# Tuning a minibinder against mycothiol acetyltransferase

An aspartate sits on an exposed strand of mycothiol acetyltransferase from Kineococcus radiotolerans, flanked by the side chains of an arginine and a tyrosine. This strand of the N-acetyltransferase domain, with the neighbouring helices and loops, is the site for an 87-residue minibinder.

Target sequence: LAVRPFVPGADDAAWVALNAAAFATHPEQGRWTLDDLRARLAEPWFDPALLLLAEAPDGLAAFCWMKVEDGLGELYVLGVDPARSGAGLGRALLVRGLRAVAGRVDRVDLYVDGDNLRAVRLYAGLGFSRAATDVQYASGPR

Starting binder: PPRRRLTLDEGFGKYFEILEKDPEIREDLERLARAYNEAIRKAEGKFFKSRKEYIESDPEAKKVLEELKRKYGPEVLGIFVLYMLMQ

This is the structural model for those sequences.
Amino acid sequence: LAVRPFVPGADDAAWVALNAAAFATHPEQGRWTLDDLRARLAEPWFDPALLLLAEAPDGLAAFCWMKVEDGLGELYVLGVDPARSGAGLGRALLVRGLRAVAGRVDRVDLYVDGDNLRAVRLYAGLGFSRAATDVQYASGPR
Amino acid sequence: PPRRRLTLDEGFGKYFEILEKDPEIREDLERLARAYNEAIRKAEGKFFKSRKEYIESDPEAKKVLEELKRKYGPEVLGIFVLYMLMQ
Repeated sequence: LAVRPFVPGADDAAWVALNAAAFATHPEQGRWTLDDLRARLAEPWFDPALLLLAEAPDGLAAFCWMKVEDGLGELYVLGVDPARSGAGLGRALLVRGLRAVAGRVDRVDLYVDGDNLRAVRLYAGLGFSRAATDVQYASGPR
Repeated sequence: PPRRRLTLDEGFGKYFEILEKDPEIREDLERLARAYNEAIRKAEGKFFKSRKEYIESDPEAKKVLEELKRKYGPEVLGIFVLYMLMQ
């Protein structure tokens, strides 16, 4: 599979379709419209070199969207076409995303709902660990 | 709802360079990878929270990790995590 950066305009519709497929069961992420995407492309932090696409002969297979803002790195969204999950594609693309930001940031964060144990276990298995502080922990329950 | 922040190891950027330029560390990490994979097989479906816990659950894998810590310092576990991610 070829890995290449996202091209604004040209890849918009294909990305929306891929994101919908990758997150078909997610209540919010898979429902992004073209307008939702374009709003993010207009953000000051958006860098098309940091939105990587894995492309097969028959279309886009996966994407890894990295965000760098104020010196902070974030895995913004990582999505894989379900037809291609289990082939190590998501992991391979994540490595490419990490390389793309390695010269700009010292670490990469990501955020999941605290009760989403599947996502926590998934990313722990990929090498991410719990931060010393998180929003819930830092604010404290009452 | 409250959100949880997950972090990939601090300093990961320099680990890419180490892994690309040092064939000796790659050979040593491959040895640790083989011991880790054997530890997983021995666990027979038991679940542990991290690669570190799998390694520490197996005497042979633990010995390899401690040897590599002596040779490369405590960062070697973080380097190993990135190495395994890249496989």

The structures are computed rather than measured, and every verdict on binding is a prediction drawn from a modelled interface.

Each mutant is made from the best design so far, called the reference, and compared with it. In what follows, residues numbered up to 87 are the binder's, and higher numbers are the target's.

## 1. K49->E

Does K49->E leave predicted binding increased, decreased or unchanged? Increased. In a binder loop, K49 only grazes the target's A124, whereas E49 lies against R130 and forms a salt bridge with it. Pairing opposite charges probably explains the gain, and this mutant becomes the reference.

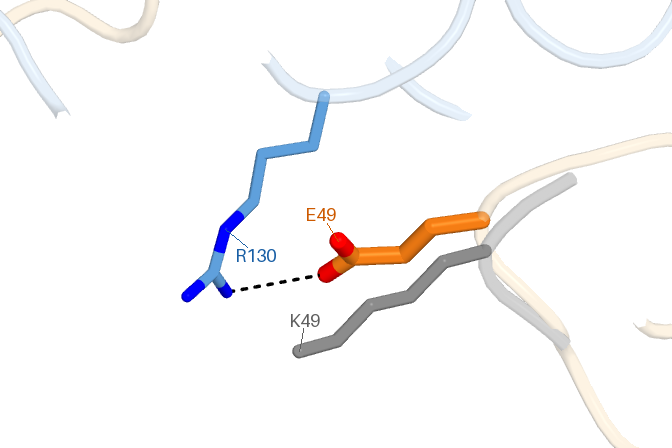
K49->E near the target's R130, with the old binder laid onto the new pose, the old side chain gray, the new one orange and the target blue. Dashes in these pictures mark polar contacts in a single prediction; some don't hold up in repeat predictions, and the text doesn't count them.

## 2. T7->S + L8->F

In the model, does T7->S + L8->F tighten or loosen the complex? It tightens it greatly. On the binder's strand, serine keeps threonine's hydrogen bonds to D109 and the S129 backbone. Just past the strand, F8 retains leucine's contacts with L98 and F128 and also reaches G127.

The ring may fill this hydrophobic spot better, outweighing a lost salt bridge between E10 and R107, though neither mutation is tested alone. Both carry forward.

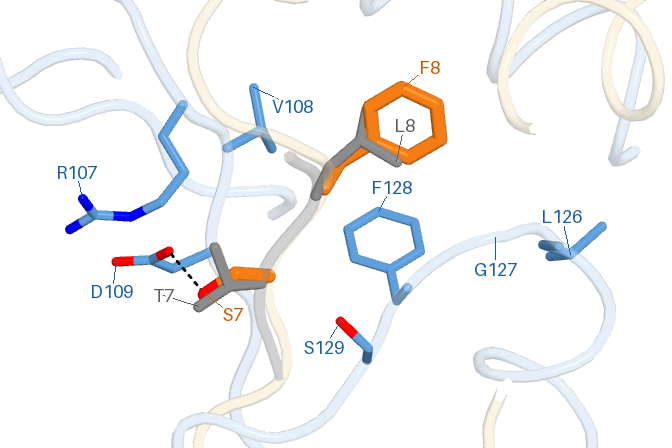
T7->S + L8->F beside the target's R107, D109, G127 and F128.

## 3. S7->N + F47->L

Is predicted binding lower or higher after S7->N + F47->L? Much lower. N7 still touches D109 but no longer hydrogen-bonds to it, while loop residue 47 meets R121 with either side chain. The longer amide may fit poorly where a hydroxyl sat, but losing the ring at 47 could also matter. The reference stays.

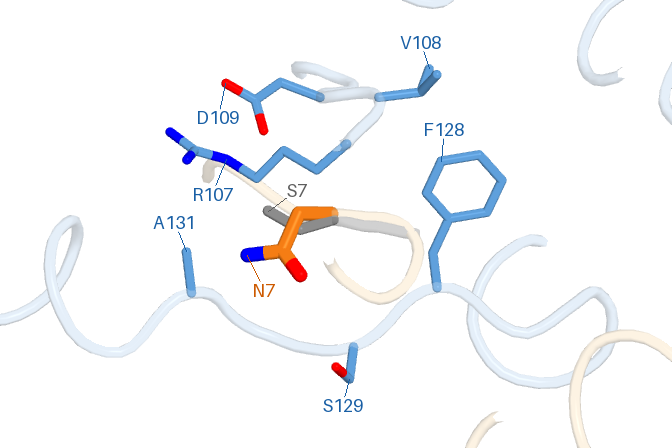
S7->N with the target's R107, D109 and S129.

## 4. R3->Y + L85->A

Where does the model place R3->Y + L85->A relative to the reference? Far below it. Near the binder's N terminus, Y3 keeps the contact with Y111 and adds V112 and D113. In the last helix, however, L85 nestles among R91, L94, V95 and L126, a patch that alanine hardly reaches. Lost hydrophobic packing seems the likelier cause, and neither mutation is kept.

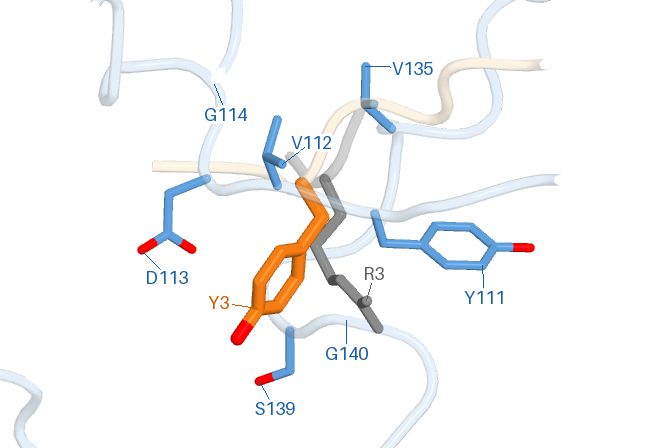
R3->Y with the target's Y111, V112 and D113.

## 5. P2->G + F8->V

Is modelled binding increased, decreased or unchanged by P2->G + F8->V? Sharply decreased. G2 preserves the backbone hydrogen bond to G114. V8 stays against F128 but trades L98 and G127 for R107 and V108. Valine may be too short to fill the ring's space, and glycine may make the terminal loop floppier. The reference holds.

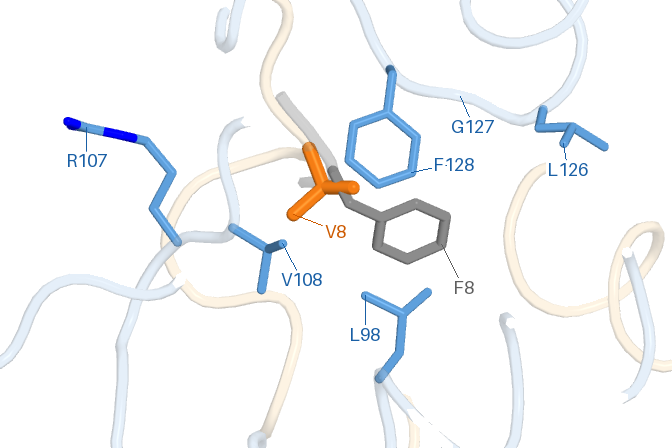
F8->V among the target's L98, V108, G127 and F128.

## 6. E20->K + R51->H

Does E20->K + R51->H tighten or loosen the modelled complex? It tightens it. In the first helix, K20 gives up glutamate's salt bridge to R99 and finds no lasting partner. In the third, H51 replaces arginine's hydrogen bond to the G125 backbone with packing against G125 and G127.

Glycines leave backbone exposed, which may suit a flat ring. Elsewhere, F47 gains V120 and the M84 backbone hydrogen-bonds to R91, so the benefit could be indirect. Both mutations join the reference.

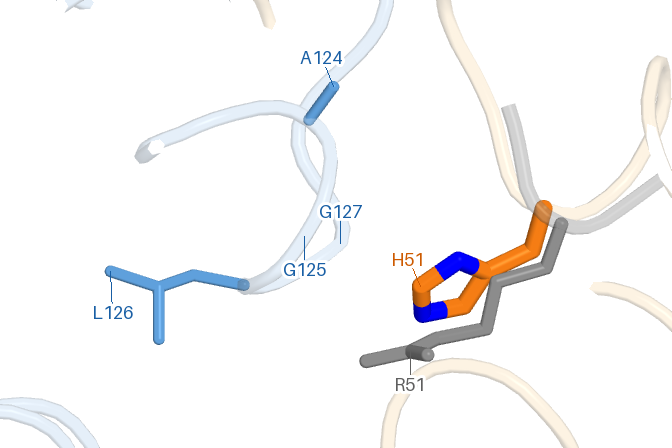
R51->H beside the target's G125 and G127.

## 7. R5->L + F16->Y

Is computed binding lower or higher after R5->L + F16->Y? Far lower. On the strand, L5 still lies against Y111 but cannot make arginine's salt bridges to D109 and D134. In the first helix, Y16 keeps R99 while losing V95 and L98, perhaps because its hydroxyl suits that greasy surface poorly. G11 also loses its backbone bond to D106. Either mutation could be responsible, and both are dropped.

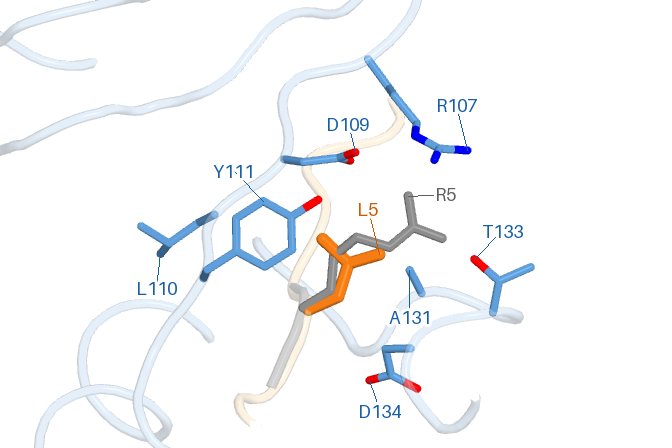
R5->L with the target's D109, Y111 and D134.

## 8. R5->N + E10->T

Where is R5->N + E10->T predicted to land relative to the reference? Far below it, with no reliable placement on the target. Asparagine lacks the charge that pairs R5 with D109 and D134, while loop residue E10 only skims D106 and R107 to begin with. That points tentatively to position 5. The reference stays.

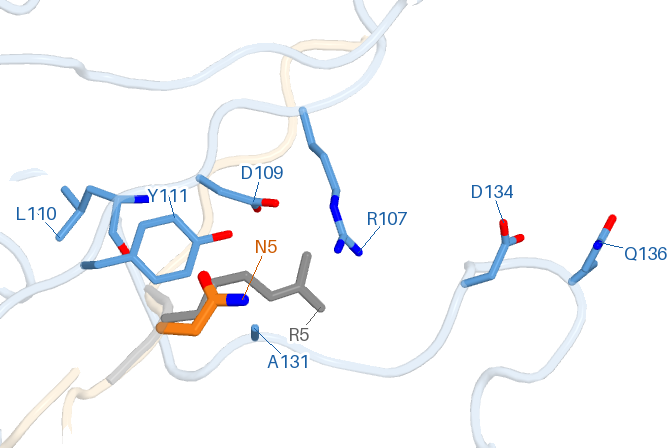
R5->N with the target's D109, Y111 and D134.

## 9. R5->F + L85->Y

Does R5->F + L85->Y increase predicted binding, decrease it or leave it unchanged? It decreases it greatly, and the model finds no convincing pose. Phenylalanine removes the charge facing D109, and tyrosine brings a bulky, polar-tipped ring to leucine's place beside L94 and V95. Either might disrupt the fit, and neither is kept.

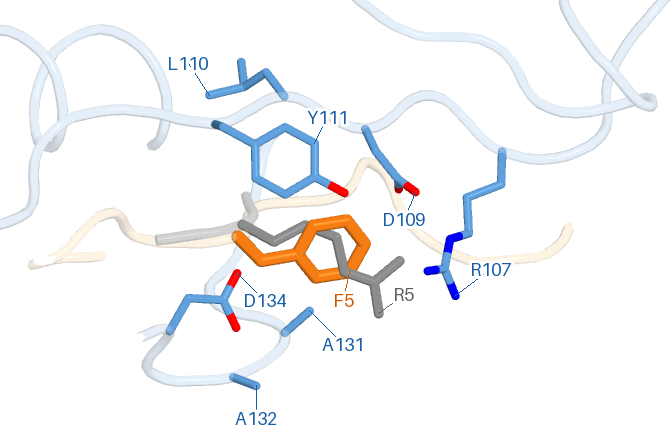
R5->F with the target's R107, D109 and Y111.

## 10. P1->S + L6->E

In the model, does P1->S + L6->E tighten or loosen the complex? It loosens it. At the binder's tip, S1 loses proline's contact with D113 but hydrogen-bonds to D115. In the strand, E6 keeps the backbone bond to L110 and adds a hydrogen bond to the R130 backbone. It also puts a charge against hydrophobic L110 and F128, which plausibly costs more than the new bonds repay. The reference holds.

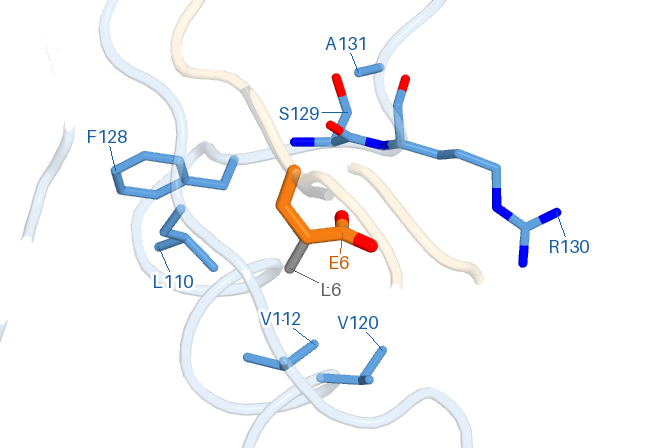
L6->E among the target's L110, F128 and R130.

## 11. F16->N

Is predicted binding lower or higher after F16->N? Much lower, and the binder's placement becomes uncertain. In the reference, F16 extends from the first helix to cover V95, L98 and R99. A small polar amide probably cannot replace that broad nonpolar contact. Here the loss traces to a single position, and phenylalanine stays.

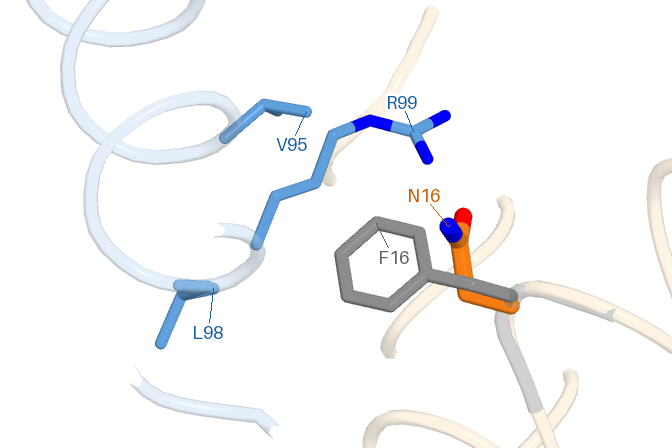
F16->N, laid onto the earlier design's pose, by the target's V95, L98 and R99.

## 12. S7->N + F8->Y

Where does the model put S7->N + F8->Y relative to the reference? Far below it, without a trustworthy pose. The mutant removes the hydroxyl that bonds to D109 and adds one to the ring lodged by L98 and F128. Asparagine at 7 also features in mutant 3, but a buried tyrosine hydroxyl could be costly too. Neither carries forward.

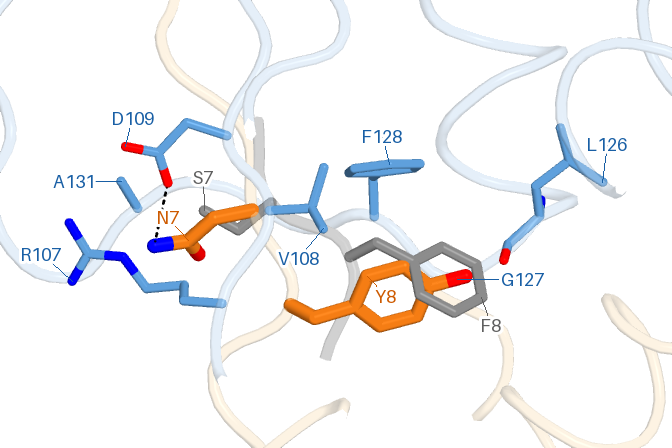
S7->N + F8->Y beside the target's D109, G127 and F128.

## 13. S7->E

Is computed binding increased, decreased or unchanged by S7->E? Decreased. E7 gains a salt bridge to R107 and a contact with A131, but it loses serine's hydrogen bond to D109 and sets a negative charge beside that aspartate. The exchange appears unfavorable, a reminder to check a salt bridge's neighbours. Serine stays.

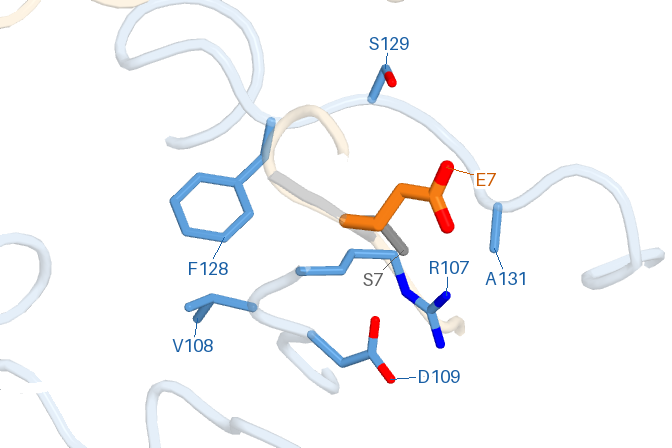
S7->E with the target's R107, D109 and A131.

## 14. R3->H + L85->M

Does R3->H + L85->M tighten or loosen the modelled complex? It loosens it considerably. H3 hydrogen-bonds to D113 but gives up arginine's salt bridge there and its hold on Y111. M85 covers leucine's patch and adds L98, though the backbone bond to R91 goes. F47 also slips from V120 and A124. The cost may be spread across these losses, and the reference stands.

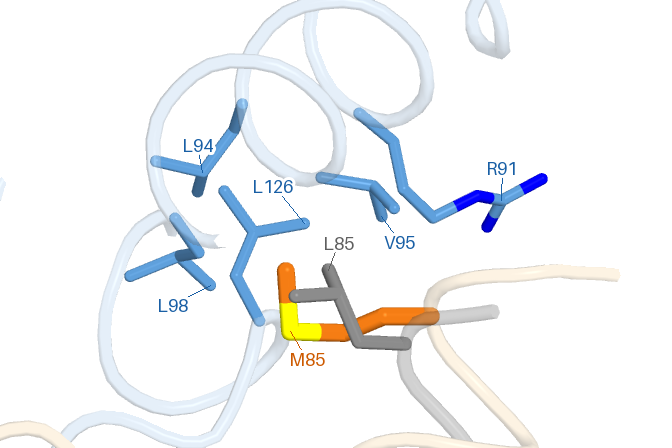
L85->M among the target's R91, L94, V95, L98 and L126.

## 15. R5->Y + H51->D

Is expected binding lower or higher after R5->Y + H51->D? Far lower. Tyrosine cannot form the salt bridges of R5, and aspartate swaps the ring lying against G125 and G127 for a small charged group. The modelled pose is too uncertain to show which matters more. Both are left behind.

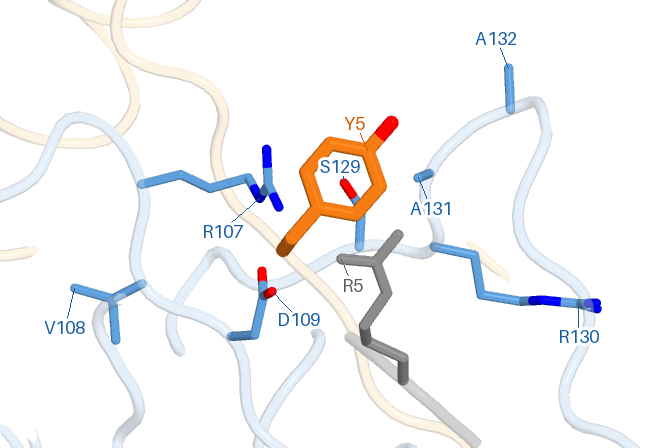
R5->Y, laid onto the earlier design's pose, near the target's R107, D109 and A131.

## 16. P1->S + D9->P

Where is P1->S + D9->P predicted to land relative to the reference? Above it. S1 only brushes D113, where proline rested against D113 and D115. Loop residue 9 hardly meets the target before or after, and F16 loses V95, so the contacts do not explain the gain. Proline may stiffen the loop after F8, or removing a negative charge near D106 may help. This mutant becomes the reference.

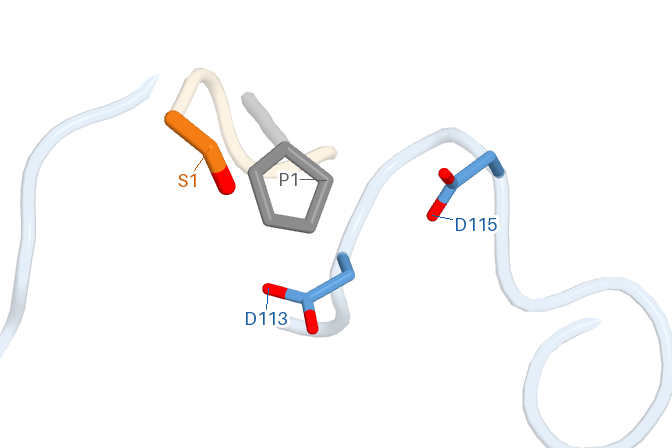
P1->S near the target's D113 and D115.

## 17. R5->I + S7->T

Does R5->I + S7->T leave predicted binding increased, decreased or unchanged? Essentially unchanged. I5 loses the salt bridge but keeps the contacts with D109, Y111 and A131, and T7 preserves the hydrogen bond to D109. A charge at 5 therefore seems dispensable here, perhaps because beta-branched side chains favor a strand. The reference stays.

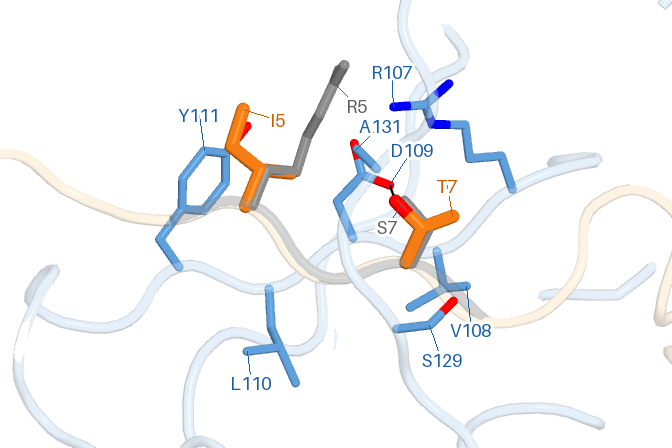
R5->I + S7->T with the target's R107, D109, Y111 and A131.

## What this target wants

The best design is mutant 16, predicted to bind far better than the start. It carries P1->S + T7->S + L8->F + D9->P + E20->K + K49->E + R51->H.

Final binder: SPRRRLSFPEGFGKYFEILKKDPEIREDLERLARAYNEAIRKAEGKFFESHKEYIESDPEAKKVLEELKRKYGPEVLGIFVLYMLMQ

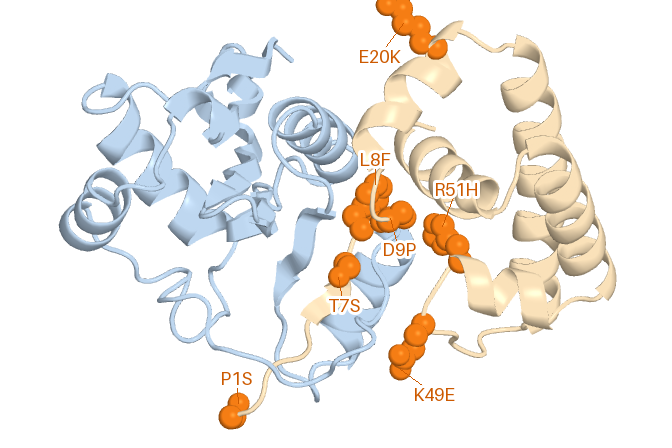
The final complex, with the target pale blue, the binder pale orange and side chains that differ from the start as orange spheres.

The predictions favor a binder whose residues 4 to 8 make backbone hydrogen bonds with the target's V108, L110 and V112 on one side and S129 and A131 on the other. Along that stretch, they prefer leucine to a charge at 6, and a small hydroxyl at 7 facing D109. Position 5 accepts arginine, or isoleucine alongside T7. Mutants with leucine, asparagine or an aromatic there fare badly, though each carries a second change.

Around the strand, the favored designs cover the target's helices with F8, F12, F16 and L85. The evidence is most direct for F16, since F12 is never varied and positions 8 and 85 change only in pairs. At the edges, the predictions favor glutamate at 49 opposite R130 and, less certainly, arginine at 3 by D113 and histidine at 51 against the glycines.

They argue against shrinking the hydrophobic anchors, making them polar, or replacing the hydroxyl beside D109 with an amide or an acid.